# Editing a nanobody against the sugar phosphatase YfbT

The starting design is a 126-residue nanobody (VHH) that meets its target, the Microbacterium sugar phosphatase YfbT, mainly through its CDR2 loop. All structures and binding effects here are model predictions, not experimental findings.

Target: MPKLSHVRSGDSWEFRQAGLLFDCDGVLVDSVLAAAPAWDAWARRHAPSFDFLRDAPHGKRPSEVVGGLVGREAAEEATAELIALEIEAAVHTREIVGASRLVGALPRDLWAVVTSSNRAVALARLRSSGVPLPPTLVAAEDVSRGKPEPDPYVLGAYLLARSAEDCIVFEDSVPGIRSARAAGAGFVVGVGPGSAAGDPDLVVPDLGCVRWRAGALVVEATGAPG

Starting design: DVQLVESGGGLVQAGGSLRVSCAASGRTSSIKTMGWFRQAPGKEREFVAAIIWEIGITYYADSVKGRFTISRDSAKNTVYLQMNSLKPEDTAVYYCAASLEVLGGLDLIVGRFDYWGQGTQVTVSS

Computed backbone of the complex, before any changes:
């Protein structure tokens, strides 16, 4: 039995009354071209053998990755330098197909962004990509335990005045999907083919097949984008 | 109005454990976040731990993570701080704080809490 109430017609899912919790990077924004130059510039000073495209730490908070590379004593300063570089490079961020159209149509009290990025980085990326800023944002700083722990999605749902079982989570990463499951999310939509590794309830290529229509969220899993 | 009363402070040897408590009274149904801060002589007050009341999500300063545990008892309107593996540098007055808002990030660190207790002394001898 599906945990979250929905109507299914062929390859179309329709949800009413669900809270909507979106990861940011890989779900609303494509930040690889922004993140790669920032991390590579940072790595030249702090971790010369690190290469972003090879070693990309999807789903984890920057402070956790930095701590593993430079050690605990240097981690605070090195993380601050990385964050500054990421804000500067955010100009290269692109929207994920359909993101702005979808979230721009949503009622303000229905959705939140839940990201492992630091708050300033997430906001810079959303602004640069043209995706509307979320009314509610759970960033790296807002939780003691990050993904895959349930804390980010439990908090996100709570801020929408809901339990996670009444929410749909949109995620692209294995740690993010595990976090959503641990939080008790009612339904998990994987965004992009790499999300399949986390065993979400449904995989979509991007948000082009997701619409807000007539008070419902509609997902068309096999339709063309757009 | 909300009143906070700490208890359980005392003298303990390094490596030992101690639990401090904070009982809330008054308009407690409005409390969203509770936390612990500490202040050593000659130092600024610093964040120790916090908990979001309804959902139990916890936060810890890096200096105490793994050693201290914050918890709550909803029936008693009481928050606890279990302090294990205590060090002389943990010596401080420990203050309970409560907020009418859900706090995160810098608001926790800088102590943007609405109500404060009088504090309880914890002394760790070497």
């Amino acid at each position: 039995m599906p945990k979250l109430s929905h109507v299914r017609s062929g390859d179309s899912w329709e949800f009413r009354q669900a809270g909507l919790l979106f990861d940011c990077d890989g779900v609303l924004v494509d930040s690889v071209l922004a993140a790669a130059p920032a991390w590579d510039a940072w790595a030249r000073r702090h971790a010369p053998s690190f290469d972003f495209l090879r070693d990309a730490p999807h789903g984890k908070r920057p402070s956790e990755v930095v701590g593993g590379l430079v050690g605990r004593e240097a981690a605070e300063e090195a993380t601050a330098e990385l964050i500054a570089l990421e804000i500067e490079a955010a100009v290269h961020t692109r929207e994920i197909v359909g993101a702005s159209r979808l979230v721009g149509a949503l009622p303000r009290d229905l959705w939140a962004v839940v990201t492992s990025s630091n708050r300033a980085v997430a906001l810079a990326r959303l602004r640069s990509s043209g995706v509307p800023l979320p009314p509610t944002l759970v960033a790296a700083e807002d939780v003691s335990r990050g993904k895959p722990e349930p804390d980010p999605y439990v908090l996100g749902a709570y801020l929408l005045a809901r339990s996670a079982e009444d929410c749909i989570v949109f995620e692209d990463s294995v740690p993010g999907i595990r976090s959503a499951r641990a939080a008790g999310a009612g339904f998990v939509v994987g965004v992009g083919p790499g999300s399949a590794a986390g065993d979400p309830d449904l995989v979509v290529p991007d948000l082009g097949c997701v619409r807000w229509r007539a008070g419902a969220l509609v997902v068309e899993a096999t339709g063309a984008p757009g | 109005d909300v009143q906070l009363v700490e208890s359980g402070g005392g003298l303990v040897q390094a490596g030992g454990s101690l639990r401090v408590s904070c009982a809330a009274s008054g308009r407690t149904s409005s409390i969203k976040t509770m936390g612990w801060f500490r202040q050593a002589p000659g130092k600024e007050r610093e964040f120790v731990a916090a908990i979001i009341w309804e959902i139990g999500i916890t936060y810890y300063a890096d200096s105490v993570k793994g050693r201290f545990t914050i918890s709550r008892d909803s029936a008693k309107n009481t928050v606890y701080l279990q302090m294990n593996s205590l060090k002389p540098e943990d010596t401080a007055v420990y203050y309970c704080a409560a907020s009418l808002e859900v706090l995160g990030g810098l608001d926790l660190i800088v102590g943007r809490f609405d109500y404060w207790g009088q504090g309880t002394q914890v002394t760790v001898s070497s």

Numbering is sequential along each chain and follows no antibody scheme. The binder's I55 and I57 cover target helix residues V154 and L155, with I55 also reaching Y158 and I57 reaching D151. Binder E54 hydrogen-bonds to Y158 and lies against it, while V102 in CDR3 also touches it. Binder Y59 hydrogen-bonds to the backbone of target D142 and rests on D142, V143 and S144.

Each variant is built from, and compared with, the working design, meaning the best so far.

## Variant 1: Y59F

Does predicted binding rise after Y59F?

Result: No, it falls sharply, and the edit is dropped. Binder Y59 hydrogen-bonds to the backbone of target D142, whereas with F59 the model cannot place the binder reliably. Phenylalanine lacks only the hydroxyl, so that group probably anchors CDR2.

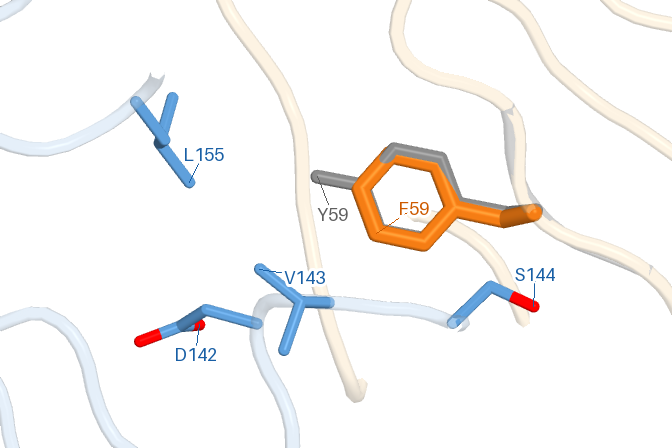
Y59F laid onto the earlier pose, with the old side chain gray, the new one orange, and target D142, V143, S144 and L155 blue. These views use one predicted model apiece and draw its polar contacts as dashes; the text counts only contacts that most of the models share.

## Variant 2: G104T

After G104T, is the binder expected to hold the target more or less avidly?

Result: Far more avidly, it seems, and T104 joins the working design. Glycine at this CDR3 position makes no lasting contact, but threonine sits against target D142 and hydrogen-bonds to it. A small hydroxyl-bearing side chain suits an aspartate, which likely explains the gain.

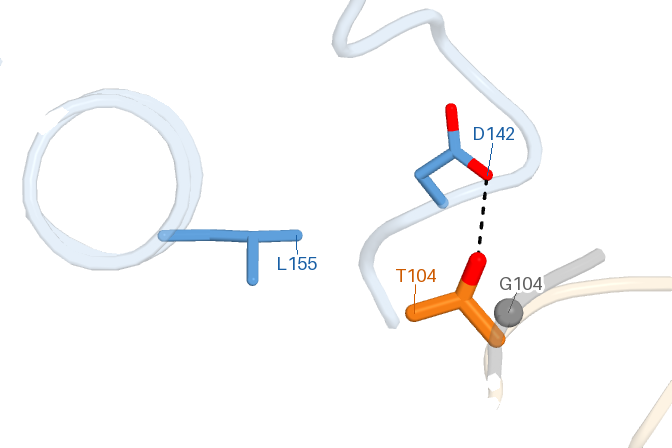
G104T with target D142 and L155.

## Variant 3: L106E

Is the L106E variant predicted to be the better binder?

Result: Yes, predicted better, and E106 is carried forward. Neither leucine nor glutamate at this CDR3 position touches the target consistently, so the contacts leave the improvement unexplained.

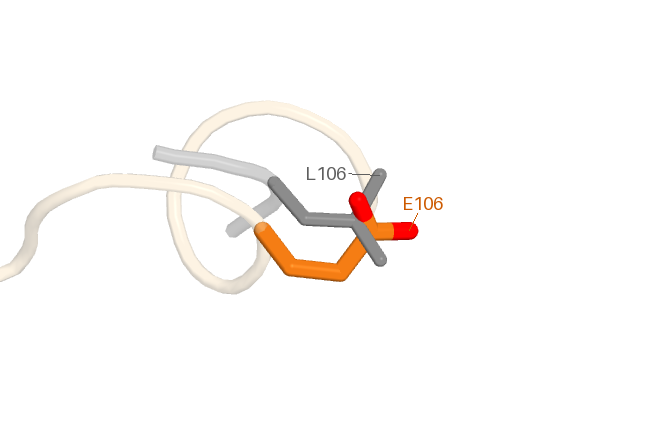
L106E, with no target residue near enough to draw.

## Variant 4: I55V and I57F

Which is predicted to bind more tightly, the I55V/I57F variant or the working design?

Result: The working design, which stays. The shorter V55 keeps target Y158 but loses V154 and L155, while F57 covers D151, V154 and L155 as isoleucine does. Reduced hydrophobic contact at 55 is a plausible cause, though the paired edits cannot be separated.

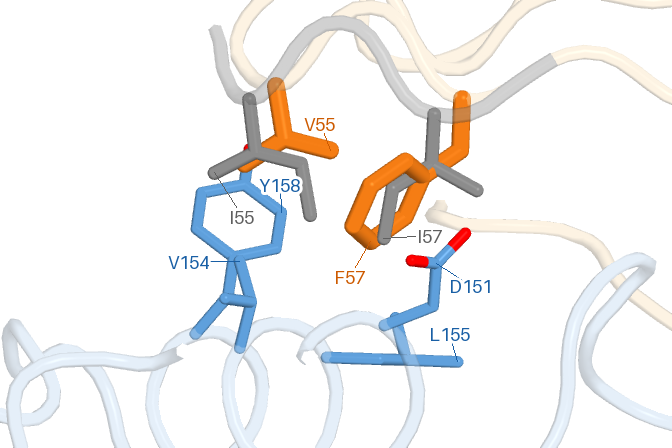
I55V and I57F with target D151, V154, L155 and Y158.

## Variant 5: T58V

Does T58V raise predicted binding?

Result: No, it stays about flat, and T58 is retained. In the working design, this CDR2 residue hydrogen-bonds through its backbone to S144 in a target loop. Valine does the same, suggesting that the threonine hydroxyl adds little.

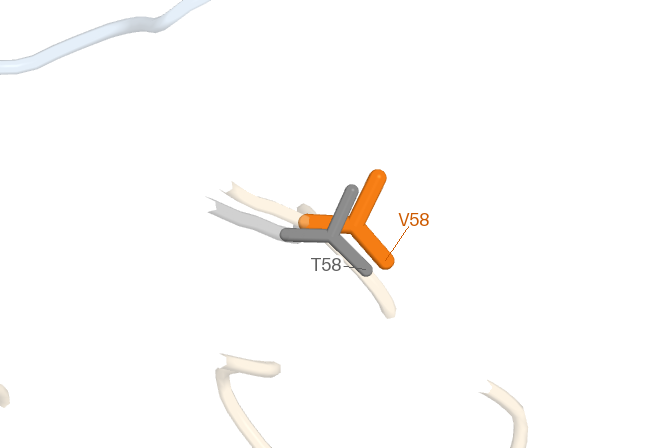
T58V, with no target residue within drawing range.

## Variant 6: I52N

With I52N, does the modelled binder engage more or less avidly?

Result: Much less avidly, so the edit is discarded. In the working design, I52 of CDR2 lies against target Y158, which asparagine only grazes. Binder V102 also loses its contact with target L159, although the backbone of binder Y60 gains a hydrogen bond to S144. A polar amide seems a poor substitute for hydrocarbon beside this ring.

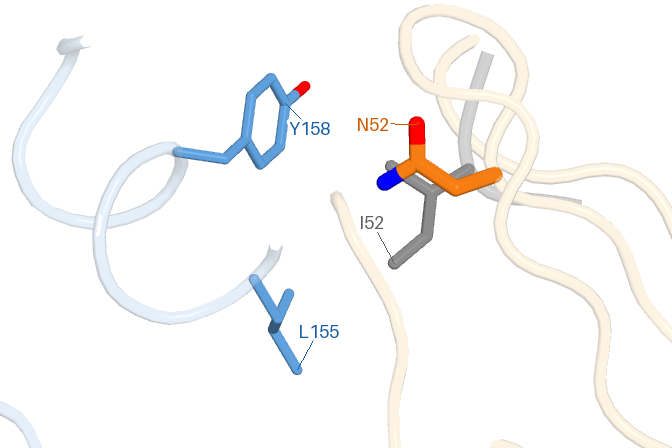
I52N with target L155 and Y158.

## Variant 7: I52G

Is the I52G variant predicted to bind better?

Result: No, predicted far worse, and I52 stays. Glycine gives up the contact with target Y158, and binder V102 again parts from L159. Isoleucine may both fill space against the target and support the neighboring CDR3.

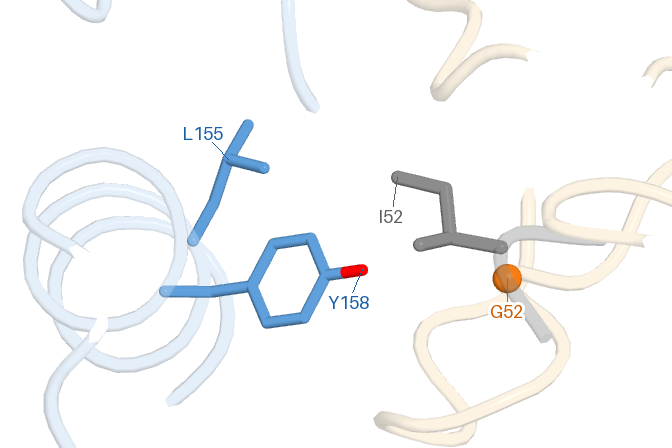
I52G with target L155 and Y158.

## Variant 8: I52F

Between the I52F variant and the working design, which has the tighter computed binding?

Result: The working design, by a wide margin, so it is kept. F52 meets target L155 instead of Y158, and binder I57 loses L155. Binder Y59 moves its hydrogen bond from the backbone of D142 to that of E141, and the Y60 backbone bonds to S144. Hydrophobicity alone appears insufficient, since asparagine, glycine and phenylalanine all miss isoleucine's fit against Y158.

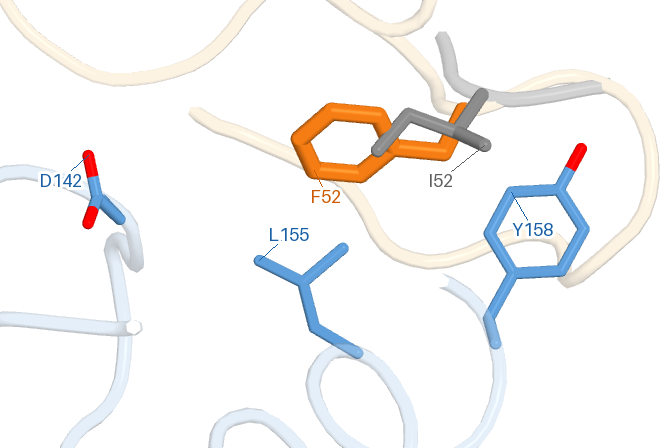
I52F with target D142, L155 and Y158.

## Variant 9: T58G

Does predicted binding increase after T58G?

Result: No, it is about level, and the working design is unchanged. Glycine loses the backbone bond to target S144 and only brushes it, but the binder's Y60 backbone bonds there instead, perhaps compensating. Binder Y59 shifts its hydrogen bond from the D142 backbone to that of E141 and rests on E141, while I57 loses L155. Similar shifts accompany I52F, so they probably do not explain that variant's decline.

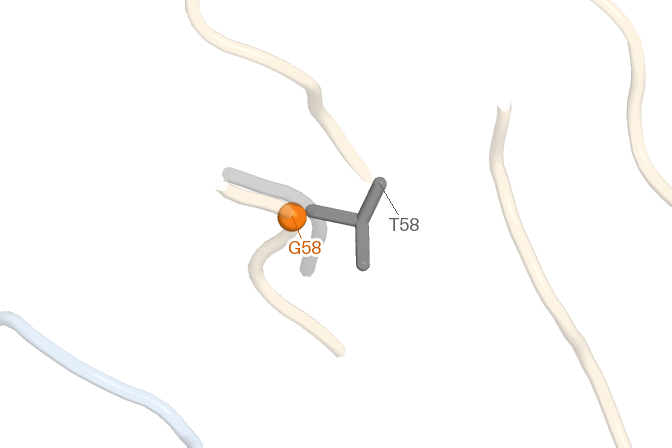
T58G, with no target residue close enough to show.

## Variant 10: I55D

After I55D, is binding expected to be more or less avid?

Result: Far less avid, and the edit is dropped. Binder I55 covers target V154, L155 and Y158, but with aspartate no dependable binding arrangement emerges. Burying a charge against these largely nonpolar side chains is likely costly.

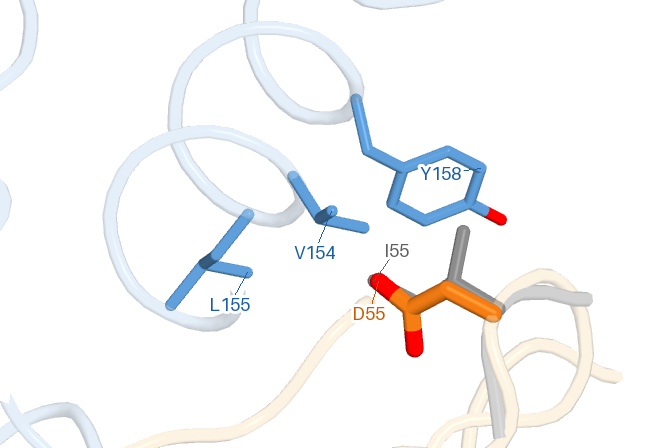
I55D laid onto the earlier pose, with target V154, L155 and Y158.

## Variant 11: I52N and E54D

Is the I52N/E54D variant the better binder in the predictions?

Result: No, predicted worse, and neither edit is kept. As before, N52 scarcely reaches target Y158, binder V102 loses L159, and the Y60 backbone gains a bond to S144. D54 preserves glutamate's hydrogen bond and packing with Y158. The decline is milder than with I52N alone, so E54D may offset some of it, though the contacts do not show how.

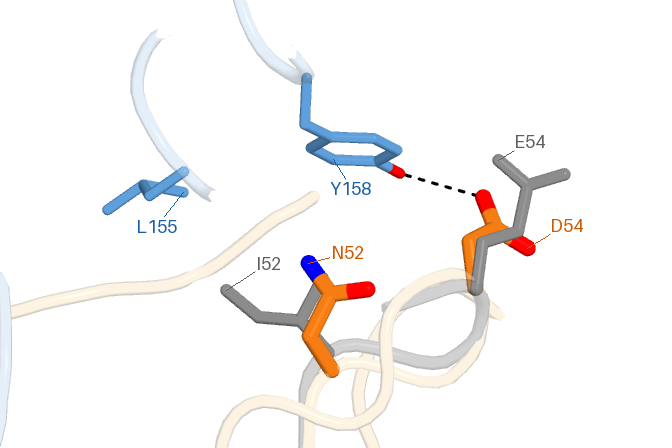
I52N and E54D with target L155 and Y158.

## Variant 12: I57M and L100I

Which should bind more tightly in the model, the I57M/L100I variant or the working design?

Result: The variant, which becomes the working design. M57 touches target D151, V154 and L155, just as isoleucine does, and CDR3 position 100 has no stable target contact before or after. Flexible methionine may fit the helix better, or I100 may shape the loop, but neither edit can be credited alone.

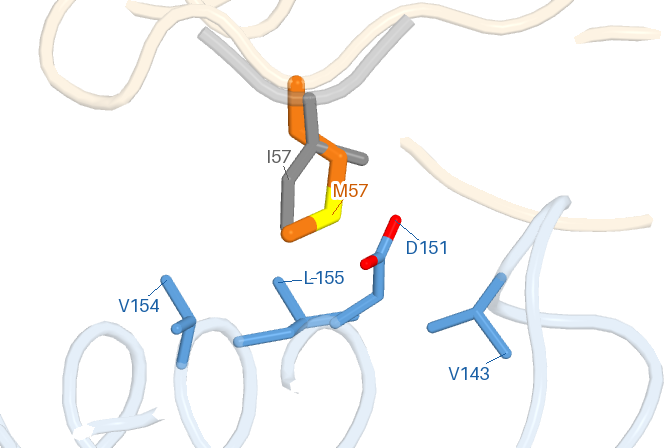
I57M with target V143, D151, V154 and L155.

## Variant 13: E54V and Y59D

Does predicted binding rise after E54V and Y59D?

Result: No, it falls steeply, and both edits are dropped. V54 still touches target Y158 but loses the hydrogen bond. D59 bonds to S144, giving up tyrosine's bond to the D142 backbone and its packing on D142 and V143. It also brings negative charge to an acidic region. Either edit could be responsible, although Y59F already suggests that position 59 is sensitive.

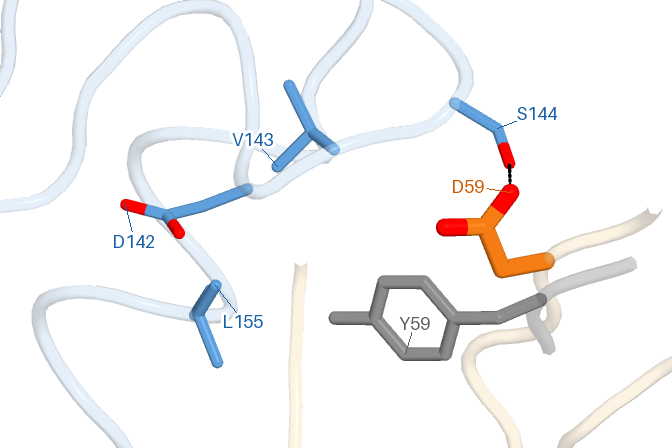
Y59D with target D142, V143, S144 and L155.

## Variant 14: M57T

After M57T, is the binder predicted to bind more or less avidly?

Result: Much less avidly, so M57 remains. Methionine spans target D151, V154 and L155, whereas threonine makes no persistent contact, probably being too short and polar. Binder D62 also ends up near target E76, and these like charges may repel.

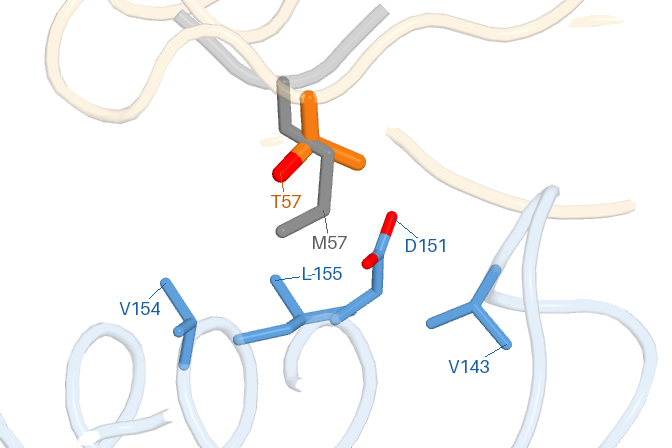
M57T with target V143, D151, V154 and L155.

## Variant 15: G105K

Is the G105K variant predicted to be the stronger binder?

Result: No, predicted far weaker, and G105 stays. Lysine might seem suited to the target's acidic E141 and D142, but like glycine it only skims them. Meanwhile, binder T104 loses both its hydrogen bond and its packing with D142. Glycine may allow the CDR3 shape that holds T104 in place.

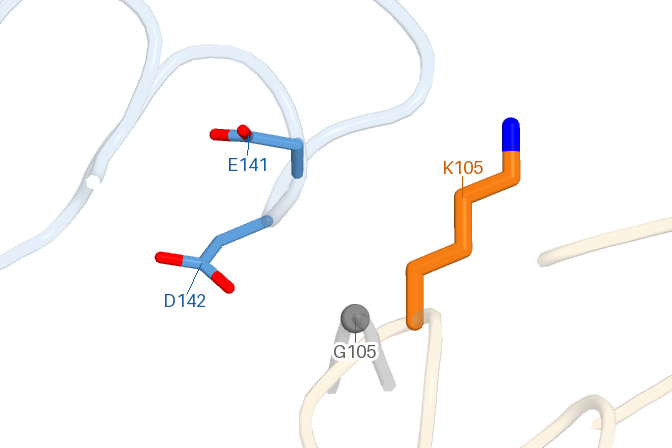
G105K with target E141 and D142.

## The final design

The best design overall is variant 12, carrying I57M, L100I, G104T and L106E. It is predicted to bind far better than the starting design, and its interface is modelled with confidence.

Final design: DVQLVESGGGLVQAGGSLRVSCAASGRTSSIKTMGWFRQAPGKEREFVAAIIWEIGMTYYADSVKGRFTISRDSAKNTVYLQMNSLKPEDTAVYYCAASIEVLTGEDLIVGRFDYWGQGTQVTVSS

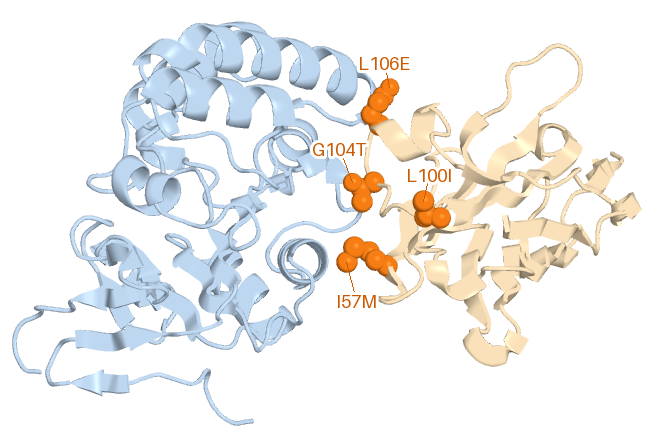
The final complex, with the target pale blue, the binder pale orange, and side chains that differ from the start as orange spheres.

## What this target wants from a binder

Along the target helix bearing V154, L155, Y158 and L159, the predictions favor well-fitted nonpolar side chains. The binder supplies isoleucine at 52 and 55, methionine or isoleucine at 57, and valine at 102. Its E54 adds a hydrogen bond to Y158, which aspartate can also make.

Around target D142, they favor neutral hydroxyl-bearing residues, namely binder Y59 and T104, with glycine kept at 105. Position 58 bonds through its backbone and tolerates valine or glycine. E106 is favored for reasons the contacts do not reveal, and I100 has no separately established benefit.

The predictions argue against polar, tiny or aromatic replacements at binder position 52, a negative charge at 55, a short polar residue at 57, removal of the hydroxyl at 59, and lysine at 105.